Nanobody substitutions against a DUF7793 domain-containing protein

Target, a DUF7793 domain-containing protein: MARTKINEKWVDKNNILWIKVIEGVHIDLPSLIEDASVNLQLTKGKKVLALYDARAFFTITEEARDYVRSGILNKTRIATAVVTNKLGIRIIVNFMNRFKKPKTPLKMFGNEKEALYWLKNQ

Starting nanobody: QVQLQESGGGLVQSGGSLRLSCAASRNISPFGLIGWYRQAPGNQRELVASILLDALIVYVDSVKGRFTISRDIAENTVYLQMNSLNPEDTAVYYCKGVELPRGKVEEYWGKGTQVTVSS

Modelled complex:
């Protein structure tokens, strides 16, 4: 398990990259870029299925949000599942509607089990 | 285990240029992040530019179009070309590397190089 300033992360036995947001973190551009480097080092630069556990509370700067919107982080993803709570699904959907659509599949779930099932069928 | 050494700082007049170098004591993983940070007196260190692999380059807005980060694999060195300098660029510039030896995130900082831009 690796830990950055904003996420705990690991690769499981099925080669799925898990990214768990740390409770109460403030995400800025430097922390986000360092986090992306750790993802690449864990996966040795290969494209991966990813499960993003975004159930924790967090805040994010405008600069970091714009970097996410650019899609640059998605270059190393086959597909991404995002796990959030029921309220968070609505907030994240509204946030994603302001993006260009991702070039790789991205889907939101209310629990890990459904997210894992979807990822395994990608 | 990685030692980073910055060089190329100095005094320059507004509008001038400097080229900073960051030499690593060993080759840093191509997946490792290498970046330049700066710290003016009384301020926090802030990101200036970073390079990940050979294609994922990020600049903060205040330096876009003026600064260029690059890597020379043969020299095991990362560069920051700084053009059109102004007094607000005055700071100590630090090189930072991030690696994941044995599954733990490790940060490496250089000792810094002073850049002073006179008006």
């Amino acid at each position: 398990m690796a830990r950055t300033k904003i996420n705990e992360k690991w690769v499981d036995k099925n080669n799925i990259l898990w990214i768990k947001v740390i409770e109460g973190v403030h995400i800025d551009l430097p922390s986000l870029i360092e986090d992306a480097s750790v993802n690449l080092q864990l996966t040795k630069g290969k494209k991966v299925l990813a499960l993003y556990d975004a159930r924790a509370f967090f805040t994010i700067t405008e600069e970091a949000r714009d970097y996410v919107r650019s899609g640059i982080l998605n270059k190393t993803r086959i597909a991404t599942a995002v796990v959030t709570n029921k309220l968070g699904i609505r907030i994240i959907v509204n946030f994603m509607n302001r993006f260009k659509k991702p070039k790789t599949p991205l889907k939101m779930f209310g629990n890990e089990k459904e997210a894992l099932y979807w990822l395994k069928n990608q | 285990q990685v030692q980073l050494q910055e060089s190329g700082g100095g005094l320059v007049q507004s509008g001038g240029s400097l080229r900073l170098s960051c030499a690593a004591s060993r080759n840093i993983s191509p997946f490792g992040l290498i970046g330049w940070y700066r710290q003016a007196p009384g301020n926090q260190r802030e990101l200036v530019a970073s390079i990940l692999l050979d294609a994922l380059i990020v600049y903060v807005d205040s330096v876009k179009g003026r600064f260029t980060i690059s890597r020379d694999i043969a020299e095991n060195t990362v560069y920051l070309q700084m053009n059109s300098l102004n007094p607000e660029d005055t700071a100590v510039y630090y090189c930072k590397g991030v690696e994941l030896p044995r599954g733990k995130v490790e940060e490496y900082w250089g000792k810094g190089t002073q850049v002073t831009v006179s008006s």

The site is mostly helical, centered on target residues Leu29 to Leu42, where hydrophobic Ile33, Val38 and Leu42 lie among polar Glu34, Ser37 and Gln41. Target Tyr67 and Ile72 extend the surface. Numbering runs sequentially along each chain and follows no antibody scheme.

All structures and binding effects here are computed, and none has been checked by experiment. Each round modifies the best design so far, called the incumbent.

1. What do G32S in CDR1 and E107T in CDR3 do? Result: Predicted binding is stronger, and both are kept. Gly32 only grazes the target, whereas Ser32 hydrogen-bonds to target Ser37 and rests against Gln41, although binder Phe31 loses its hold there. Thr107 gives up a salt bridge to target Lys5 but removes a negative charge near target Glu34. Either substitution could account for the gain.

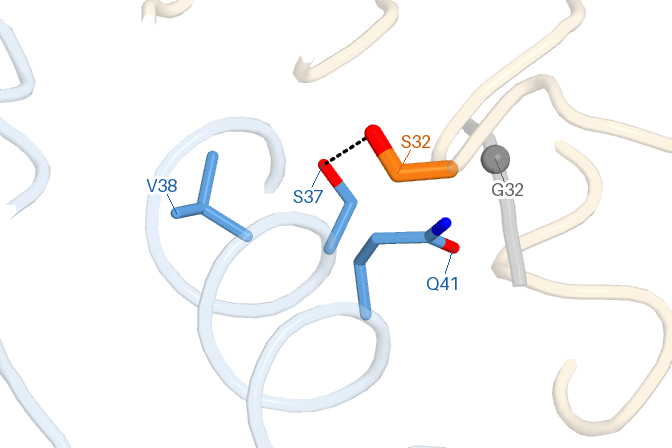
G32S beside target Ser37, Val38 and Gln41, with the old side chain gray, the new one orange and the target blue. Each close-up shows one of several predicted models, with close polar atoms joined by dashes; the description keeps to bonds found in a majority of the models.

2. How does V105W in CDR3 fare? Result: It scores far below the incumbent. Val105 sits against target Val38, and with tryptophan the nanobody cannot be placed reliably. The large ring may not fit.

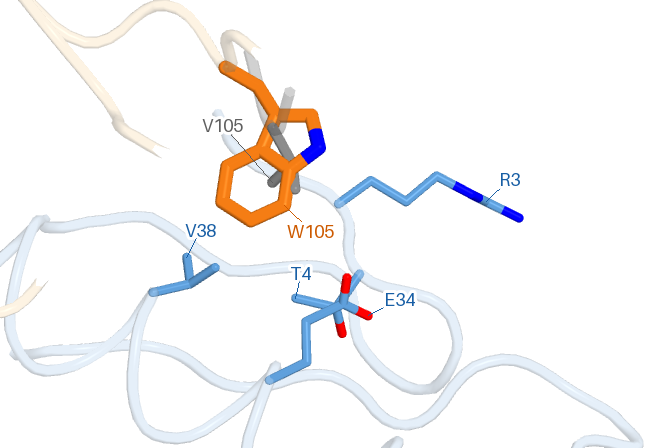
V105W with target Arg3, Thr4, Glu34 and Val38.

3. What follows from P30V and S32T in CDR1, with L56V in CDR2? Result: The calculation strongly disfavors them and yields no dependable complex. In the incumbent, Pro30 brushes target Gln41, Ser32 bonds to target Ser37, and Leu56 meets target Ile72. Three beta-branched replacements might reshape the loops, but their effects cannot be separated.

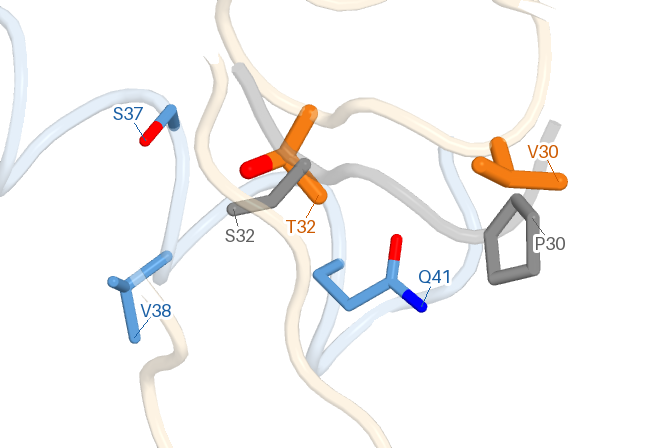
S32T and P30V near target Ser37, Val38 and Gln41.

4. What about L33M in CDR1 with T107D in CDR3? Result: Predicted binding is much weaker, with no settled binding position. Leu33 lies across target Ile33, Glu34 and Ser37. Methionine may fit there less well, or Asp107 may restore repulsion with target Glu34.

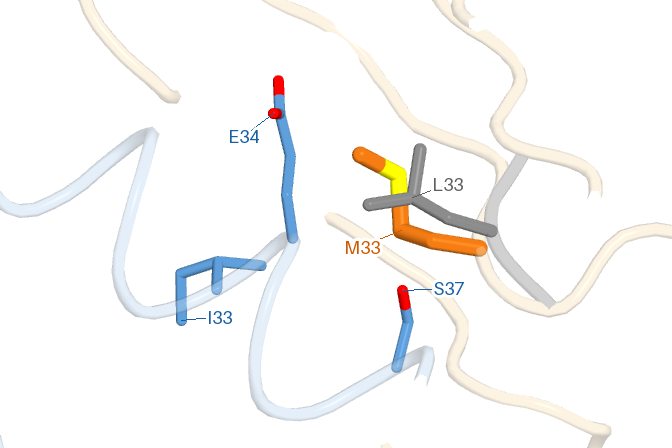
L33M beside target Ile33, Glu34 and Ser37.

5. What does L100S do in CDR3? Result: It is expected to hurt greatly. Leu100 nestles against target Val38, Gln41 and Leu42, while the variant's placement is uncertain. Small, polar serine probably cannot cover this largely hydrophobic patch.

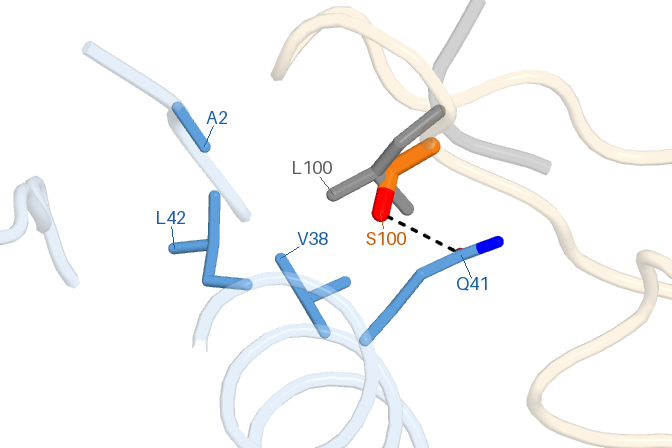
L100S with target Ala2, Val38, Gln41 and Leu42.

6. How do L33R in CDR1 and V58T in CDR2 fare? Result: The pair scores far below the incumbent and gives no trustworthy structure. Leu33 and Val58 both contact target Ile33, and Val58 also meets target Tyr67. Arginine's length or threonine's hydroxyl could disturb this packing.

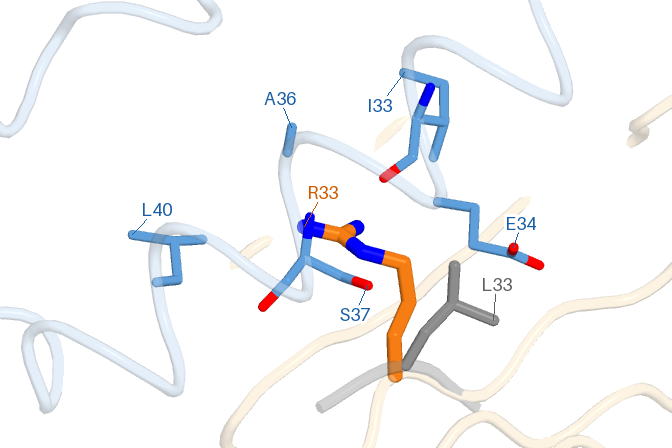
L33R, overlaid on the earlier design's pose, with target Ile33, Glu34 and Ser37.

7. What happens with L33Y alone? Result: The modelled interaction gets much weaker, and no clear arrangement emerges. The aromatic ring is plausibly too bulky for leucine's place against target Ile33, Glu34 and Ser37.

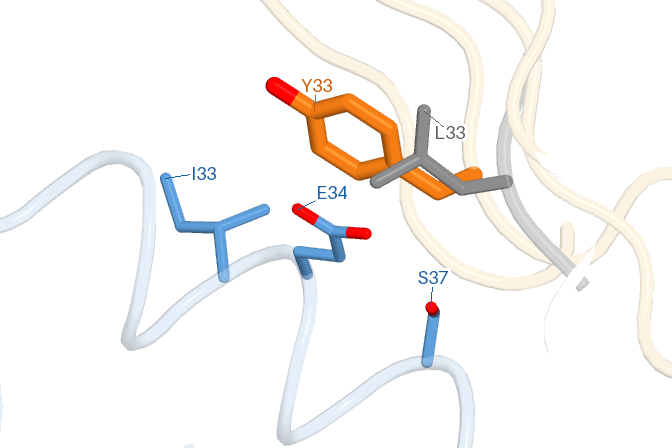
L33Y near target Ile33, Glu34 and Ser37.

8. What do F31N and L33E in CDR1 do alongside L52I in CDR2? Result: The calculation favors them, making a new incumbent. Where Phe31 has no lasting contact, Asn31 meets target Leu40 and Gln41. Asn31 and Glu33 each gain a backbone hydrogen bond with target Ser37, while binder Ser32 loses its bond there. Ile52 keeps target Ile33, Ala36 and Ser37 but releases Leu40. Binder Leu47, Ser50 and Val58 gain packing against target Pro30, Ile33 and Leu29, respectively. This adjusted fit may outweigh placing Glu33 near the like charge of target Glu34, though no single substitution can be credited.

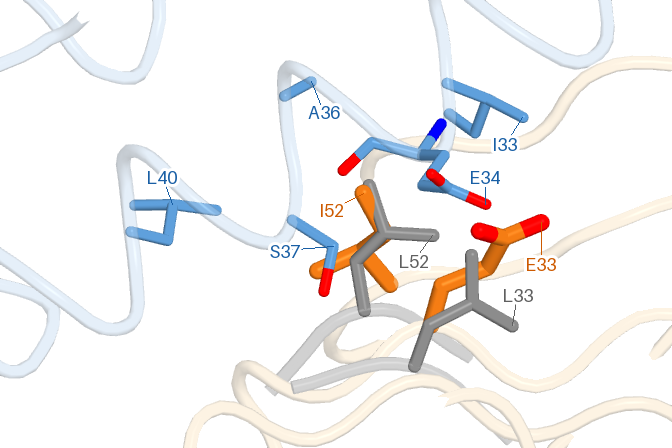
L52I and L33E with target Ile33, Glu34, Ala36, Ser37 and Leu40.

9. What is the effect of I52V and L56N in CDR2? Result: Predicted binding is weaker. Ile52's packing against target Ile33, Ala36 and Ser37 dwindles to glancing contact with Ser37 and Leu40. Asn56 loses leucine's contact with target Ile72 and only skims Leu40 and Lys75. Reduced hydrophobic coverage is a likely cause.

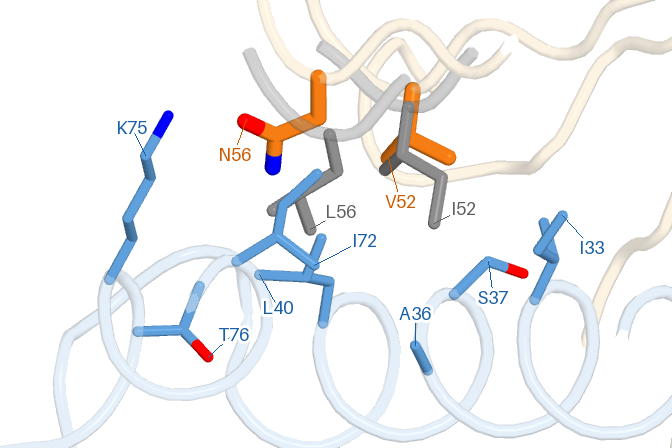
I52V and L56N with target Ile33, Ser37, Leu40, Ile72 and Lys75.

10. How does P101R in CDR3 fare? Result: It scores above the incumbent and is carried forward. Neither residue touches the target consistently, so the contacts do not explain the gain.

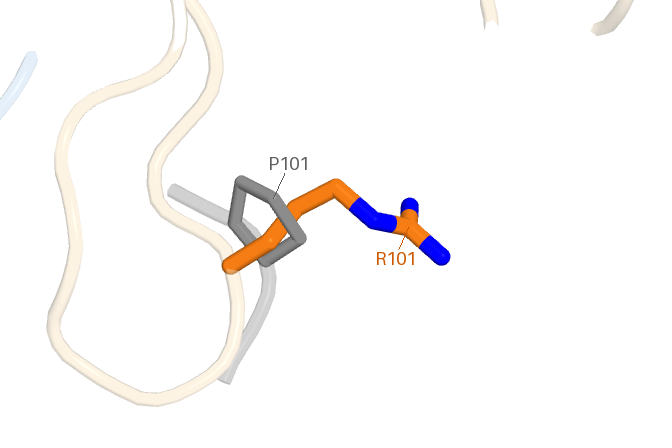
P101R, with no target residue near enough to draw.

11. What does T107S do in CDR3? Result: Predicted binding is essentially unchanged, and Thr107 stays. Serine loses a faint contact with target Glu34 that appears to matter little.

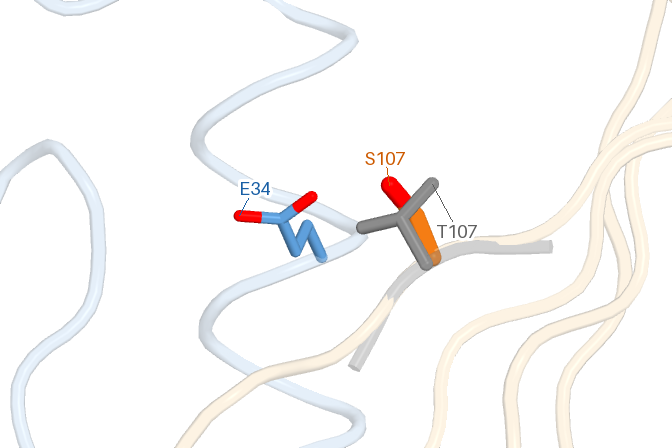
T107S near target Glu34.

12. What follows from I34L in CDR1 and G103L in CDR3? Result: The modelled interaction gets stronger, and both join the incumbent. Binder position 34 has no sustained target contact before or after. Leu103 grazes target Met1 and Ala2, as glycine does, and now also Leu42. So small a change in contacts leaves the gain largely unexplained.

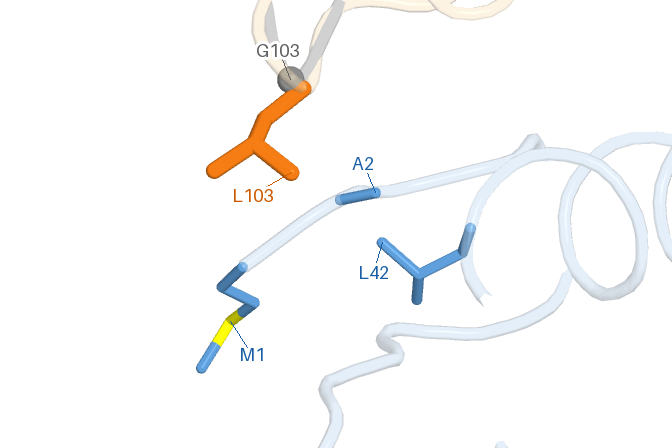
G103L beside target Met1, Ala2 and Leu42.

13. What about S32R, S50F and V105H, one in each CDR? Result: Together they are expected to hurt badly, and the complex cannot be modelled with confidence. In the incumbent, Ser32 now hydrogen-bonds to target Gln41, Ser50 meets target Ile33, and Val105 meets target Val38. Every replacement is larger, which suggests crowding.

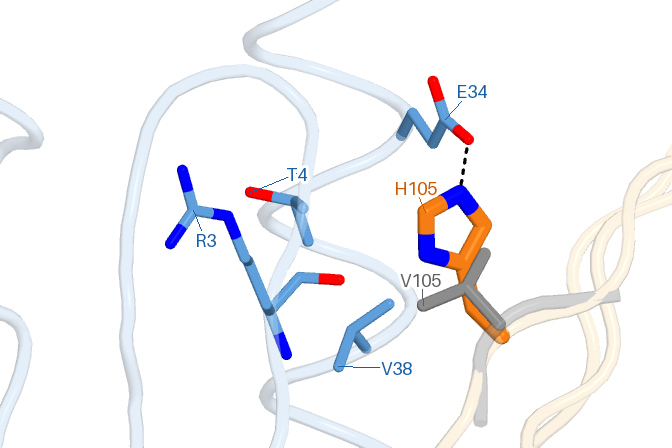
V105H with target Arg3, Thr4, Glu34 and Val38.

14. How do S32Y, I52S and L100Q, again spanning the CDRs, fare? Result: They are heavily disfavored by the calculation, leaving the binding geometry unresolved. Tyrosine replaces the serine bonded to target Gln41, and polar side chains replace the hydrophobic ones covering target Ile33 and Val38. Added bulk, lost packing or both could be responsible.

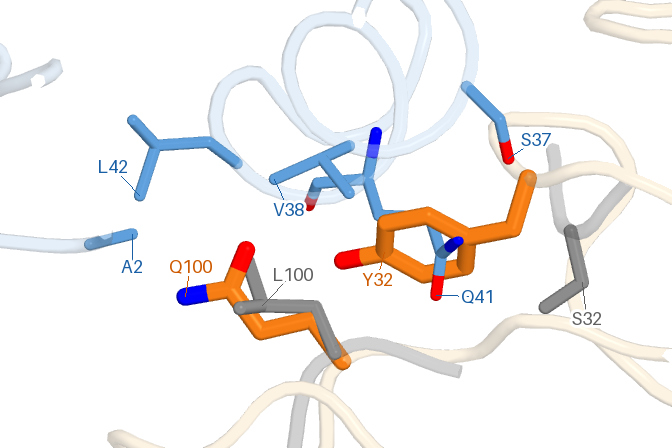
L100Q and S32Y, overlaid on the earlier design's pose, with target Ser37, Val38, Gln41 and Leu42.

15. What do N31F in CDR1 and V58H in CDR2 do? Result: The modelled interaction gets weaker. Phe31 loses asparagine's contacts with target Ser37, Leu40 and Gln41, and His58 keeps target Tyr67 but loses Leu29 and Ile33. Binder Ser32 regains its bond to target Ser37, while binder Glu33 and Val98 lose backbone hydrogen bonds. The pair seems to undo much of the fit gained in round 8.

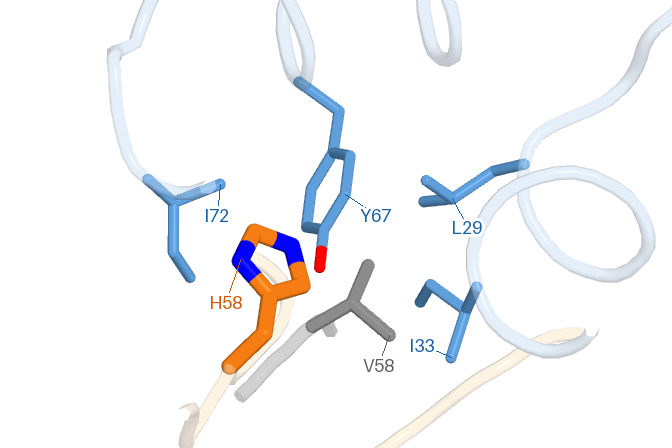
V58H with target Leu29, Ile33, Tyr67 and Ile72.

The best design is the incumbent from round 12, with far stronger predicted binding than the start. It carries F31N, G32S, L33E, I34L, L52I, P101R, G103L and E107T.

Final nanobody: QVQLQESGGGLVQSGGSLRLSCAASRNISPNSELGWYRQAPGNQRELVASIILDALIVYVDSVKGRFTISRDIAENTVYLQMNSLNPEDTAVYYCKGVELRRLKVETYWGKGTQVTVSS

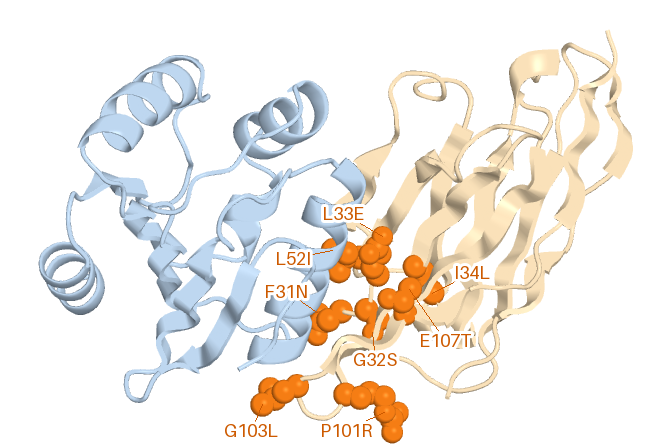
The final complex, with the target pale blue, the binder pale orange and side chains that differ from the start as orange spheres.

The predictions favor a binder with moderately sized aliphatic side chains over this target's hydrophobic patches. Binder Ile52 and Val58 cover target Ile33, Leu56 meets target Ile72, and Leu100 and Val105 cover target Val38. The evidence is most direct for Leu100 and Val105, each substituted alone.

At the polar center, the favored design makes backbone hydrogen bonds from Asn31 and Glu33 to target Ser37, and from Val98 and Leu100 to target Gln41, which also bonds with the binder's small Ser32. Binder Lys96, never varied, forms a salt bridge with target Glu34. Binder position 107 accepts neutral threonine or serine, while Arg101 and the Leu34 and Leu103 pair are favored for unclear reasons.

The predictions argue against tyrosine at binder position 33, tryptophan at 105 and serine at 100. More tentatively, since these changes come in combinations, they disfavor bulk at 32 and 50 and smaller or more polar side chains at 52, 56 and 58.